Scientist: The target is a TetR family transcriptional regulator from Actinomycetes.

Target sequence: MRVAEAVGGGQPGSADRSDEAVLRRGLAAFAELGYAHTTVRELARRIGVNHNFMGDRFGSKLGFWYAVVDFAVSEAELSYGDDAVLPADGSLPDEELLREVVRHFYRTAAHHPHLHRLFAEEAAHESERLAYLFEKYIDPSVRRLRPLLTRLSRAGRLPRASQHVLFFAVIGPTLGMTHAPLARRLGRPDDPSITDLERYADRLADVVLAGLLTEPPA

Starting minibinder: DDDDDDLAELLRELRAYRARVRRYRRRHGGSASSPSFRKEVGGNFFFILIALIFALIARLLSSS

Modelled complex:
């Protein structure tokens, strides 16, 4: 069969508004199956395009993956970057602001579970994909945090844990929001509403903050 | 001192980031197409949140 794809000649490595539904379905496929187990044929089937689409539009499966991730991060940031719920004018006491920031961060996992799941799963294996995520989205953040963490350590106010332990202490709890099969085995009801997930995110933030604000044992 | 400066800088960065997102949204109607969004908005929203978390923890622990 000869594919007569009229729109298969898109520009590699670039995404625009017409691609957004395809990129969302691609994200779901990668998050559910993992990159290595998601063949071009399976992707084409899930996103509703012919098998030449990714090569023609994005250059390769990897090029498509880059476009998917970049879109997903931008979509999450667009949905939460303008949110006036988190006051930035200094009007909240520090503890209240901290609670709201952590709750806000965990709620992004509830609203963008495939993105957070993809990051978590790629973190488990050395690959070009992990390098991309680190260099573009994680390392700039880590560099900005390093001077602060050094000052905390010198003041004796930070646990003696290394930078990566503290990073994972804040980020790691999002697994409860993003890993539905394990969450279900641990007793979370199937098919939670977004309101349920936000409630779970808030409870998770409260538990983490109670631990982070407690003086460490001797 | 340094902790107060870090928090103030992060709050200013958050406000600036929000202003850029709001401008982007007005221009693009909520499309999150990555090249356009990243070019116009820049920065790392999740980084700002994470940095705020640690800066606030530092201030709260220092005040005890």
């Amino acid at each position: 069969m000869r594919v007569a794809e009229a729109v298969g000649g898109g520009q590699p490595g670039s995404a625009d508004r017409s691609d957004e539904a395809v990129l969302r379905r691609g994200l779901a496929a990668f998050a559910e199956l993992g990159y290595a187990h998601t063949t071009v044929r399976e992707l084409a089937r899930r996103i509703g395009v012919n098998h030449n689409f990714m090569g023609d539009r994005f250059g390769s499966k990897l090029g498509f993956w880059y476009a998917v991730v970049d879109f997903a991060v931008s979509e999450a940031e667009l949905s939460y970057g303008d949110d006036a719920v988190l006051p930035a004018d200094g009007s909240l006491p520090d503890e209240e602001l901290l609670r709201e920031v952590v709750r806000h961060f965990y709620r992004t996992a509830a609203h963008h579970p495939h993105l957070h799941r993809l990051f978590a799963e790629e973190a488990a294996h050395e690959s070009e994909r992990l390098a991309y995520l680190f260099e573009k989205y994680i390392d700039p953040s880590v560099r900005r945090l390093r001077p602060l963490l050094t000052r905390l350590s010198r003041a004796g106010r930070l646990p003696r844990a290394s930078q990566h332990v503290l990073f994972f202490a804040v980020i790691g709890p999002t697994l409860g929001m993003t890993h539905a099969p394990l969450a279900r085995r641990l007793g979370r009801p199937d098919d939670p509403s977004i309101t349920d997930l936000e409630r779970y995110a808030d409870r998770l933030a409260d538990v983490v903050l109670a631990g982070l604000l407690t003086e460490p044992p001797a | 001192d340094d902790d107060d400066d870090d928090l103030a800088e992060l709050l200013r960065e958050l406000r600036a980031y929000r202003a850029r997102v709001r401008r982007y949204r007005r221009r693009h109607g909520g499309s999150a197409s990555s090249p356009s969004f990243r070019k116009e908005v820049g920065g790392n929203f999740f980084f700002i949140l994470i940095a705020l978390i640690f800066a606030l923890i530092a201030r709260l622990l220092s005040s005890s």

Colleague: Every structure and binding outcome here is a computed prediction, not an experimental measurement.

Scientist: What happens when the binder takes L14P and S31T together?

Colleague: The pair is expected to reduce affinity sharply. Leu14 originally rests against target Ala88, and Ser31 hydrogen-bonds to target Glu20, but the candidate cannot be placed reliably. Proline may disrupt the first helix, though the threonine could also contribute. The starting design remains the baseline.

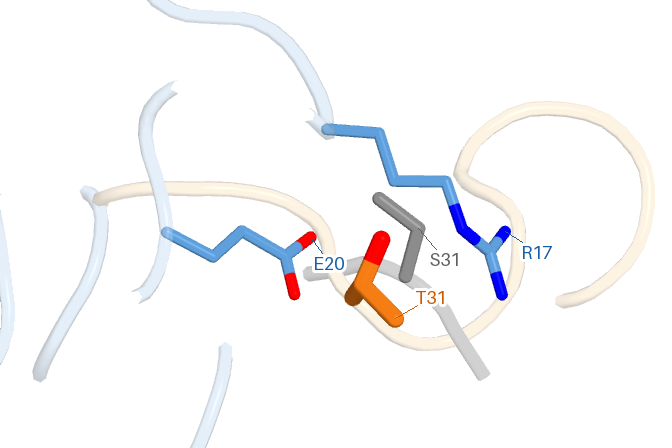
S31T near target Arg17 and Glu20, overlaid on the earlier pose, with the old side chain gray, the new one orange and target residues blue. Dashes in these pictures mark polar contacts in a single prediction; the discussion ignores those that don't recur across predictions.

Scientist: And R15A, in the first helix?

Colleague: Predicted affinity hardly moves, so the baseline stays. Arg15 lies against target Ala88 and hydrogen-bonds to its backbone, while alanine only grazes it. That bond appears dispensable.

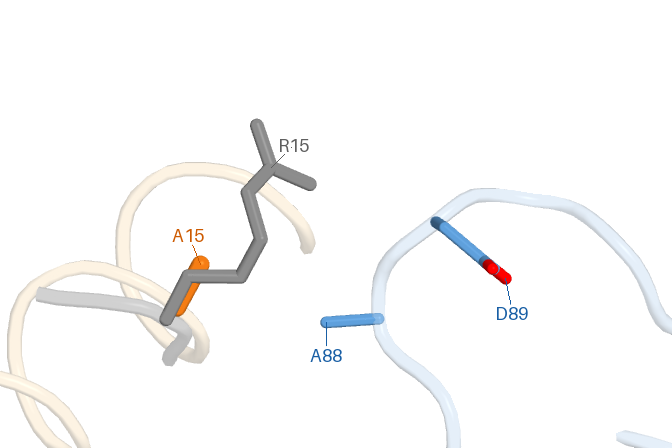
R15A beside target Ala88 and Asp89.

Scientist: How does R18Y with L56Y fare?

Colleague: It is expected to reduce affinity and is set aside. Arg18 hydrogen-bonds to the backbone of target Asp83 and Leu86; tyrosine instead lies against target Tyr80, Gly81 and Ala84. In the third helix, Tyr56 gains backbone bonds to target Asp94 and Glu95 but loses leucine's contact with target Leu97. Either change could be responsible.

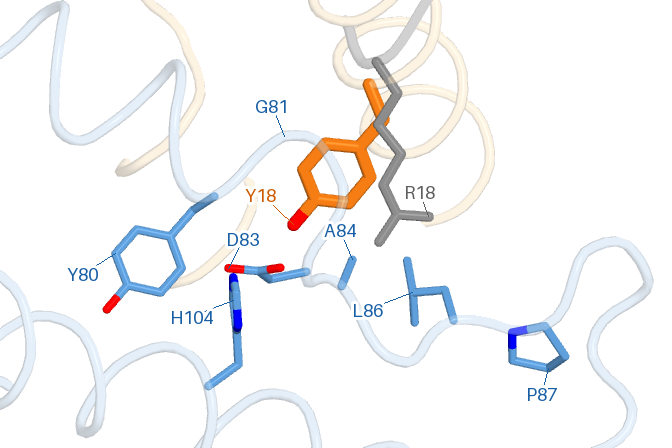
R18Y among target Tyr80, Gly81, Asp83, Ala84 and Leu86.

Scientist: What about R15T and F54L?

Colleague: Together they are expected to reduce affinity, leaving the baseline as it is. Thr15 only brushes target Ala88. Phe54 reaches target Leu149, Leu166 and Val170, whereas leucine misses the valine. Since alanine is tolerated at position 15, poorer filling of this hydrophobic site is the likelier cause, though it isn't isolated.

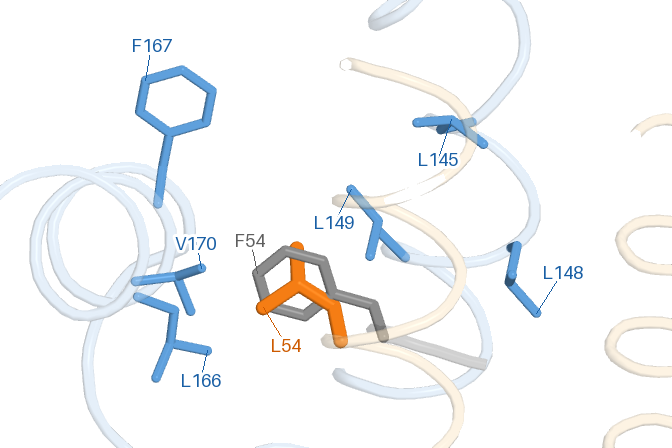
F54L near target Leu149, Leu166 and Val170.

Scientist: And F54Y alone?

Colleague: This change is expected to enhance affinity and becomes the baseline. Tyrosine keeps the ring's hydrophobic partners, adds target Leu158 and hydrogen-bonds to the backbone of target Leu166. The site seems to suit a large ring whose hydroxyl can find a polar partner among nonpolar side chains.

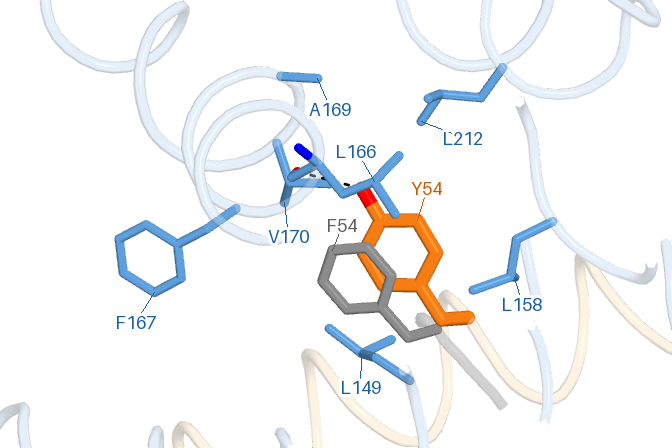
F54Y with target Leu149, Leu158, Leu166 and Val170.

Scientist: On that baseline, what do R18Y and S62Q do?

Colleague: A large loss of affinity is predicted, and neither is kept. Tyr18 retains contact with target Gly81 but gives up arginine's backbone bonds to target Asp83 and Leu86. Gln62 bonds to target Arg157 just as serine does. Tyr18 now appears in two poorer candidates, which makes it suspect, but always with a second change.

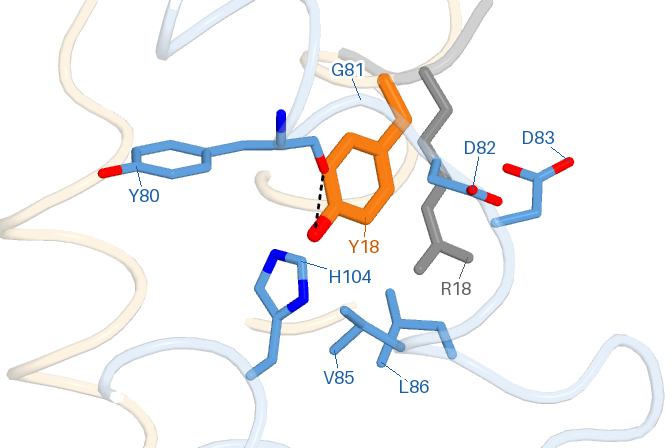
R18Y near target Gly81, Asp83 and Leu86.

Scientist: How about I50F with L61R, both in the third helix?

Colleague: They are expected to enhance affinity, and both enter the baseline. Ile50 touches target Leu145 and Phe167; the larger phenylalanine also reaches target Val170 and Ile171. Position 61 trades leucine's contacts with target Leu158 and Leu213 for hydrogen bonds to the backbone of target Arg157, Leu212, Glu215 and Pro216. Arginine is long and well equipped to bond with loop carbonyls. Fuller packing and new bonds are both plausible reasons, and their shares can't be separated.

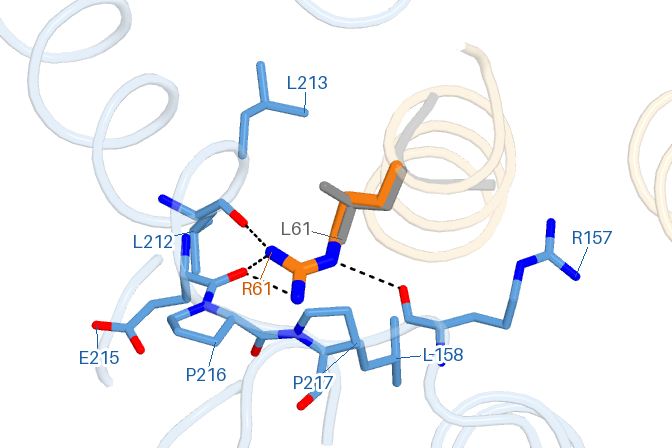
L61R among target Arg157, Leu212, Glu215 and Pro216.

Scientist: What does V21F do?

Colleague: It is expected to reduce affinity greatly and is dropped. Val21 sits against target Leu78 and Gly81, and with phenylalanine no dependable binding pose emerges. Glycine lets a neighboring helix approach closely, so there is probably no room for a ring.

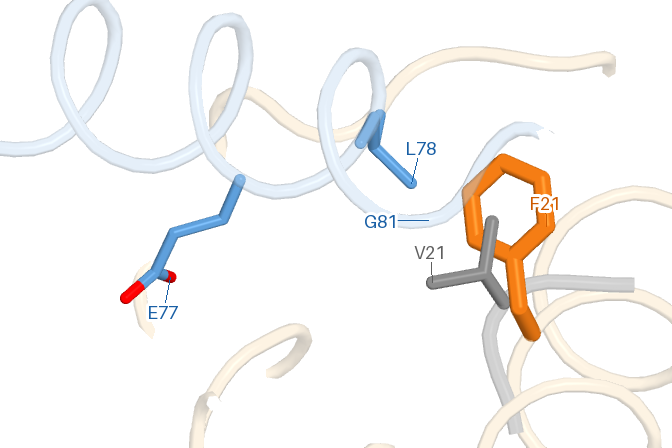
V21F overlaid on the earlier pose, beside target Glu77, Leu78 and Gly81.

Scientist: And D3P with Y24E?

Colleague: Predicted affinity falls steeply, so the baseline holds. Asp3 forms a salt bridge with target Arg157, and Tyr24 covers target Leu78. The candidate's placement is too uncertain to read new contacts. Removing the charge pair or putting a carboxylate beside leucine could each hurt.

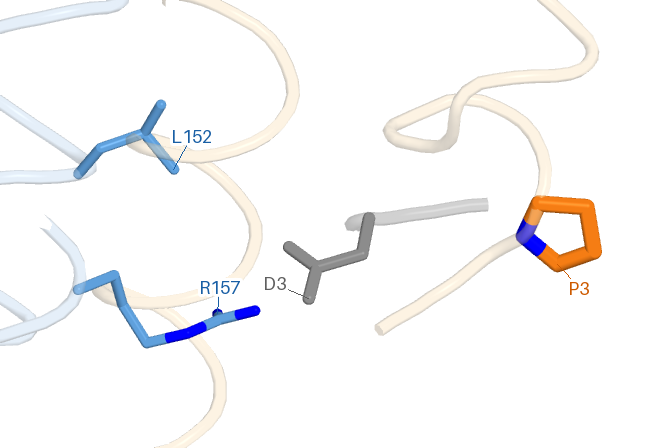
D3P overlaid on the earlier pose, near target Leu152 and Arg157.

Scientist: What comes of R18V by itself?

Colleague: Affinity is expected to stay about the same, and the baseline keeps arginine. Valine loses the salt bridge to target Asp83 and the backbone bond to target Leu86, only skimming target Gly81. The first helix's contacts with target Ala88 go too. So lost arginine bonds alone are unlikely to explain the Tyr18 candidates; the ring's bulk or the accompanying changes may matter more.

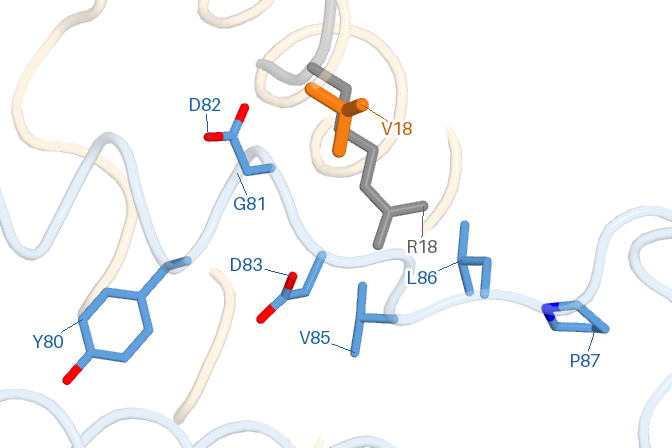
R18V near target Gly81, Asp83 and Leu86.

Scientist: And R18Q with A55L?

Colleague: This pair is expected to enhance affinity and is carried forward. Gln18 gives up the salt bridge but still touches target Gly81 and Asp83, and its amide can supply the backbone bond to target Leu86. Leu55, like the alanine before it, has only marginal contact with target Leu152. The contacts don't explain the gain or show which change supplies it.

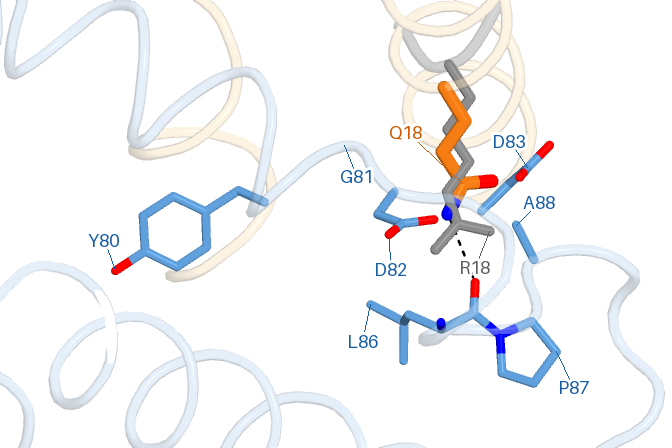
R18Q beside target Gly81, Asp83 and Leu86.

Scientist: What about R38F, in the second helix?

Colleague: No real shift in affinity is predicted, and the baseline stands. Arg38 makes a salt bridge with target Glu77 and a hydrogen bond to target Ser74. Phenylalanine instead lies against target Asp70, Val73 and Ser74, keeping contact with target Tyr137. The added packing may offset the lost polar bonds.

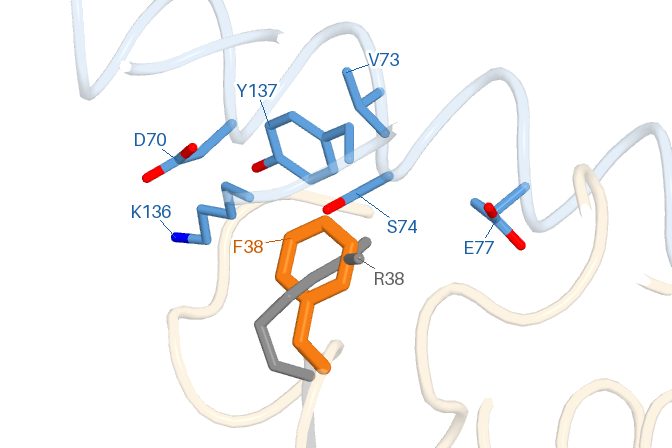
R38F among target Asp70, Val73, Ser74, Glu77 and Tyr137.

Scientist: How do G30S and L56R turn out?

Colleague: They are expected to reduce affinity severely and are discarded. Gly30, in a loop, is at the fringe of target Leu78, while Leu56 nestles against target Asp94, Leu97 and Leu98. No trustworthy pose is found for the candidate. Arginine may bring charge too near those leucines, or the loop may need glycine's flexibility.

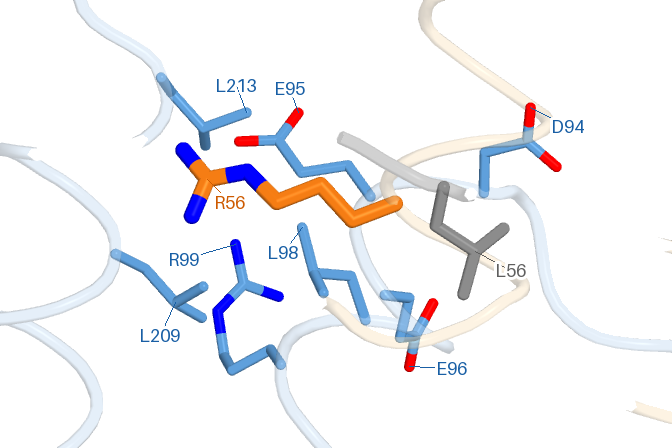
L56R overlaid on the earlier pose, near target Asp94, Glu95 and Leu98.

Scientist: And I53V?

Colleague: Modelled affinity is essentially unchanged, so isoleucine stays. It touches target Leu98, Val101, Val102 and Val170, while the shorter valine reaches only Leu98. The contacts don't explain why this costs so little.

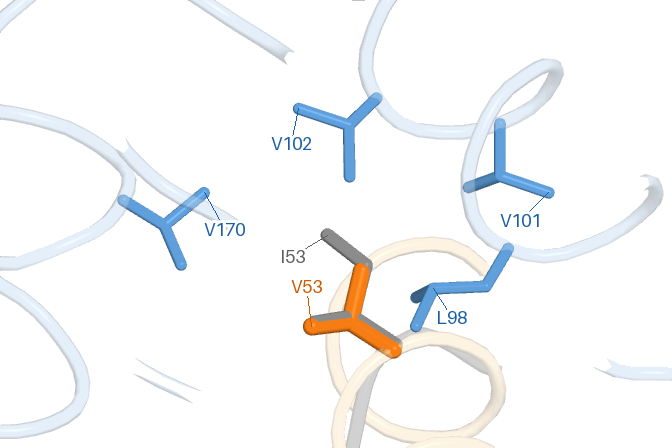
I53V with target Leu98, Val101, Val102 and Val170.

Scientist: What do R15K and L60M give?

Colleague: They are expected to leave affinity much as it is, and aren't adopted. Lys15 still touches target Ala88 without the backbone bond. Met60 keeps leucine's contacts with target Asp94, Glu95 and Leu213 but loses target Leu98. Both preserve the side chain's general character, which may be enough.

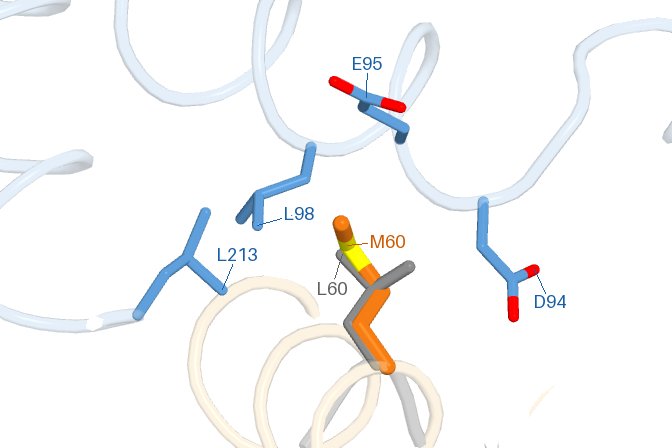
L60M near target Asp94, Glu95, Leu98 and Leu213.

Scientist: And Y24S with S33Q?

Colleague: The combination is expected to reduce affinity by a wide margin and is not kept. Ser24 loses tyrosine's hold on target Leu78 and finds no stable partner. Ser33 hydrogen-bonds to target Glu20 and the backbone of target Asp16 and Arg17, whereas glutamine merely touches Glu20. The binder also shifts position. Glutamine may be too long for that loop's bonding network, but the lost ring could matter too.

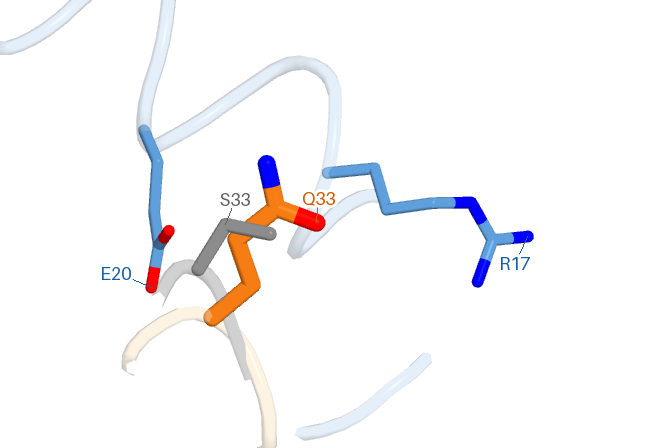
S33Q near target Arg17 and Glu20, with the old binder overlaid on the new pose.

Scientist: Which design is best overall?

Colleague: The one carrying R18Q, I50F, F54Y, A55L and L61R. It is expected to enhance affinity greatly over the start, and its interface is predicted with confidence.

Final sequence: DDDDDDLAELLRELRAYQARVRRYRRRHGGSASSPSFRKEVGGNFFFILFALIYLLIARLRSSS

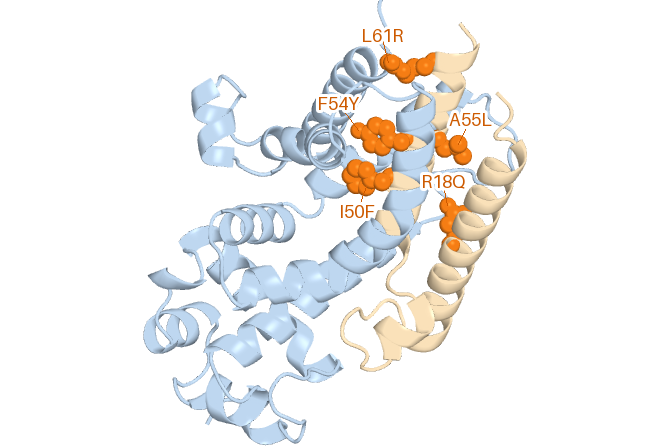
The final complex, with the target pale blue, the binder pale orange and side chains that differ from the start as orange spheres.

Scientist: So what does this target want from a binder?

Colleague: The predictions favor a hydrophobic third helix, with Phe46, Phe47, Phe50, Ile53, Tyr54, Leu56, Ile57 and Leu60 covering the target's nonpolar surface around Leu98, Leu145, Leu166 and Val170. The clearest single gain is tyrosine at binder position 54, which combines packing with a backbone bond. Phe50 and Arg61 are favored as a pair, one filling space and the other bonding to target backbone, and Gln18 and Leu55 also help jointly. Binder positions 15, 38, 53 and 60 tolerate the alternatives tried, though threonine at 15 is unresolved.

Elsewhere, they favor a compact side chain at binder position 21, a ring at 24 over target Leu78, and serines at 31 and 33 by target Glu20. Bulk at 21 is the clearest thing to avoid. Proline at 3 or 14, tyrosine at 18, serine at 30, leucine at 54, tyrosine or arginine at 56 and glutamine at 62 also warrant caution, although that evidence, like that for 24, 31 and 33, comes only from paired changes.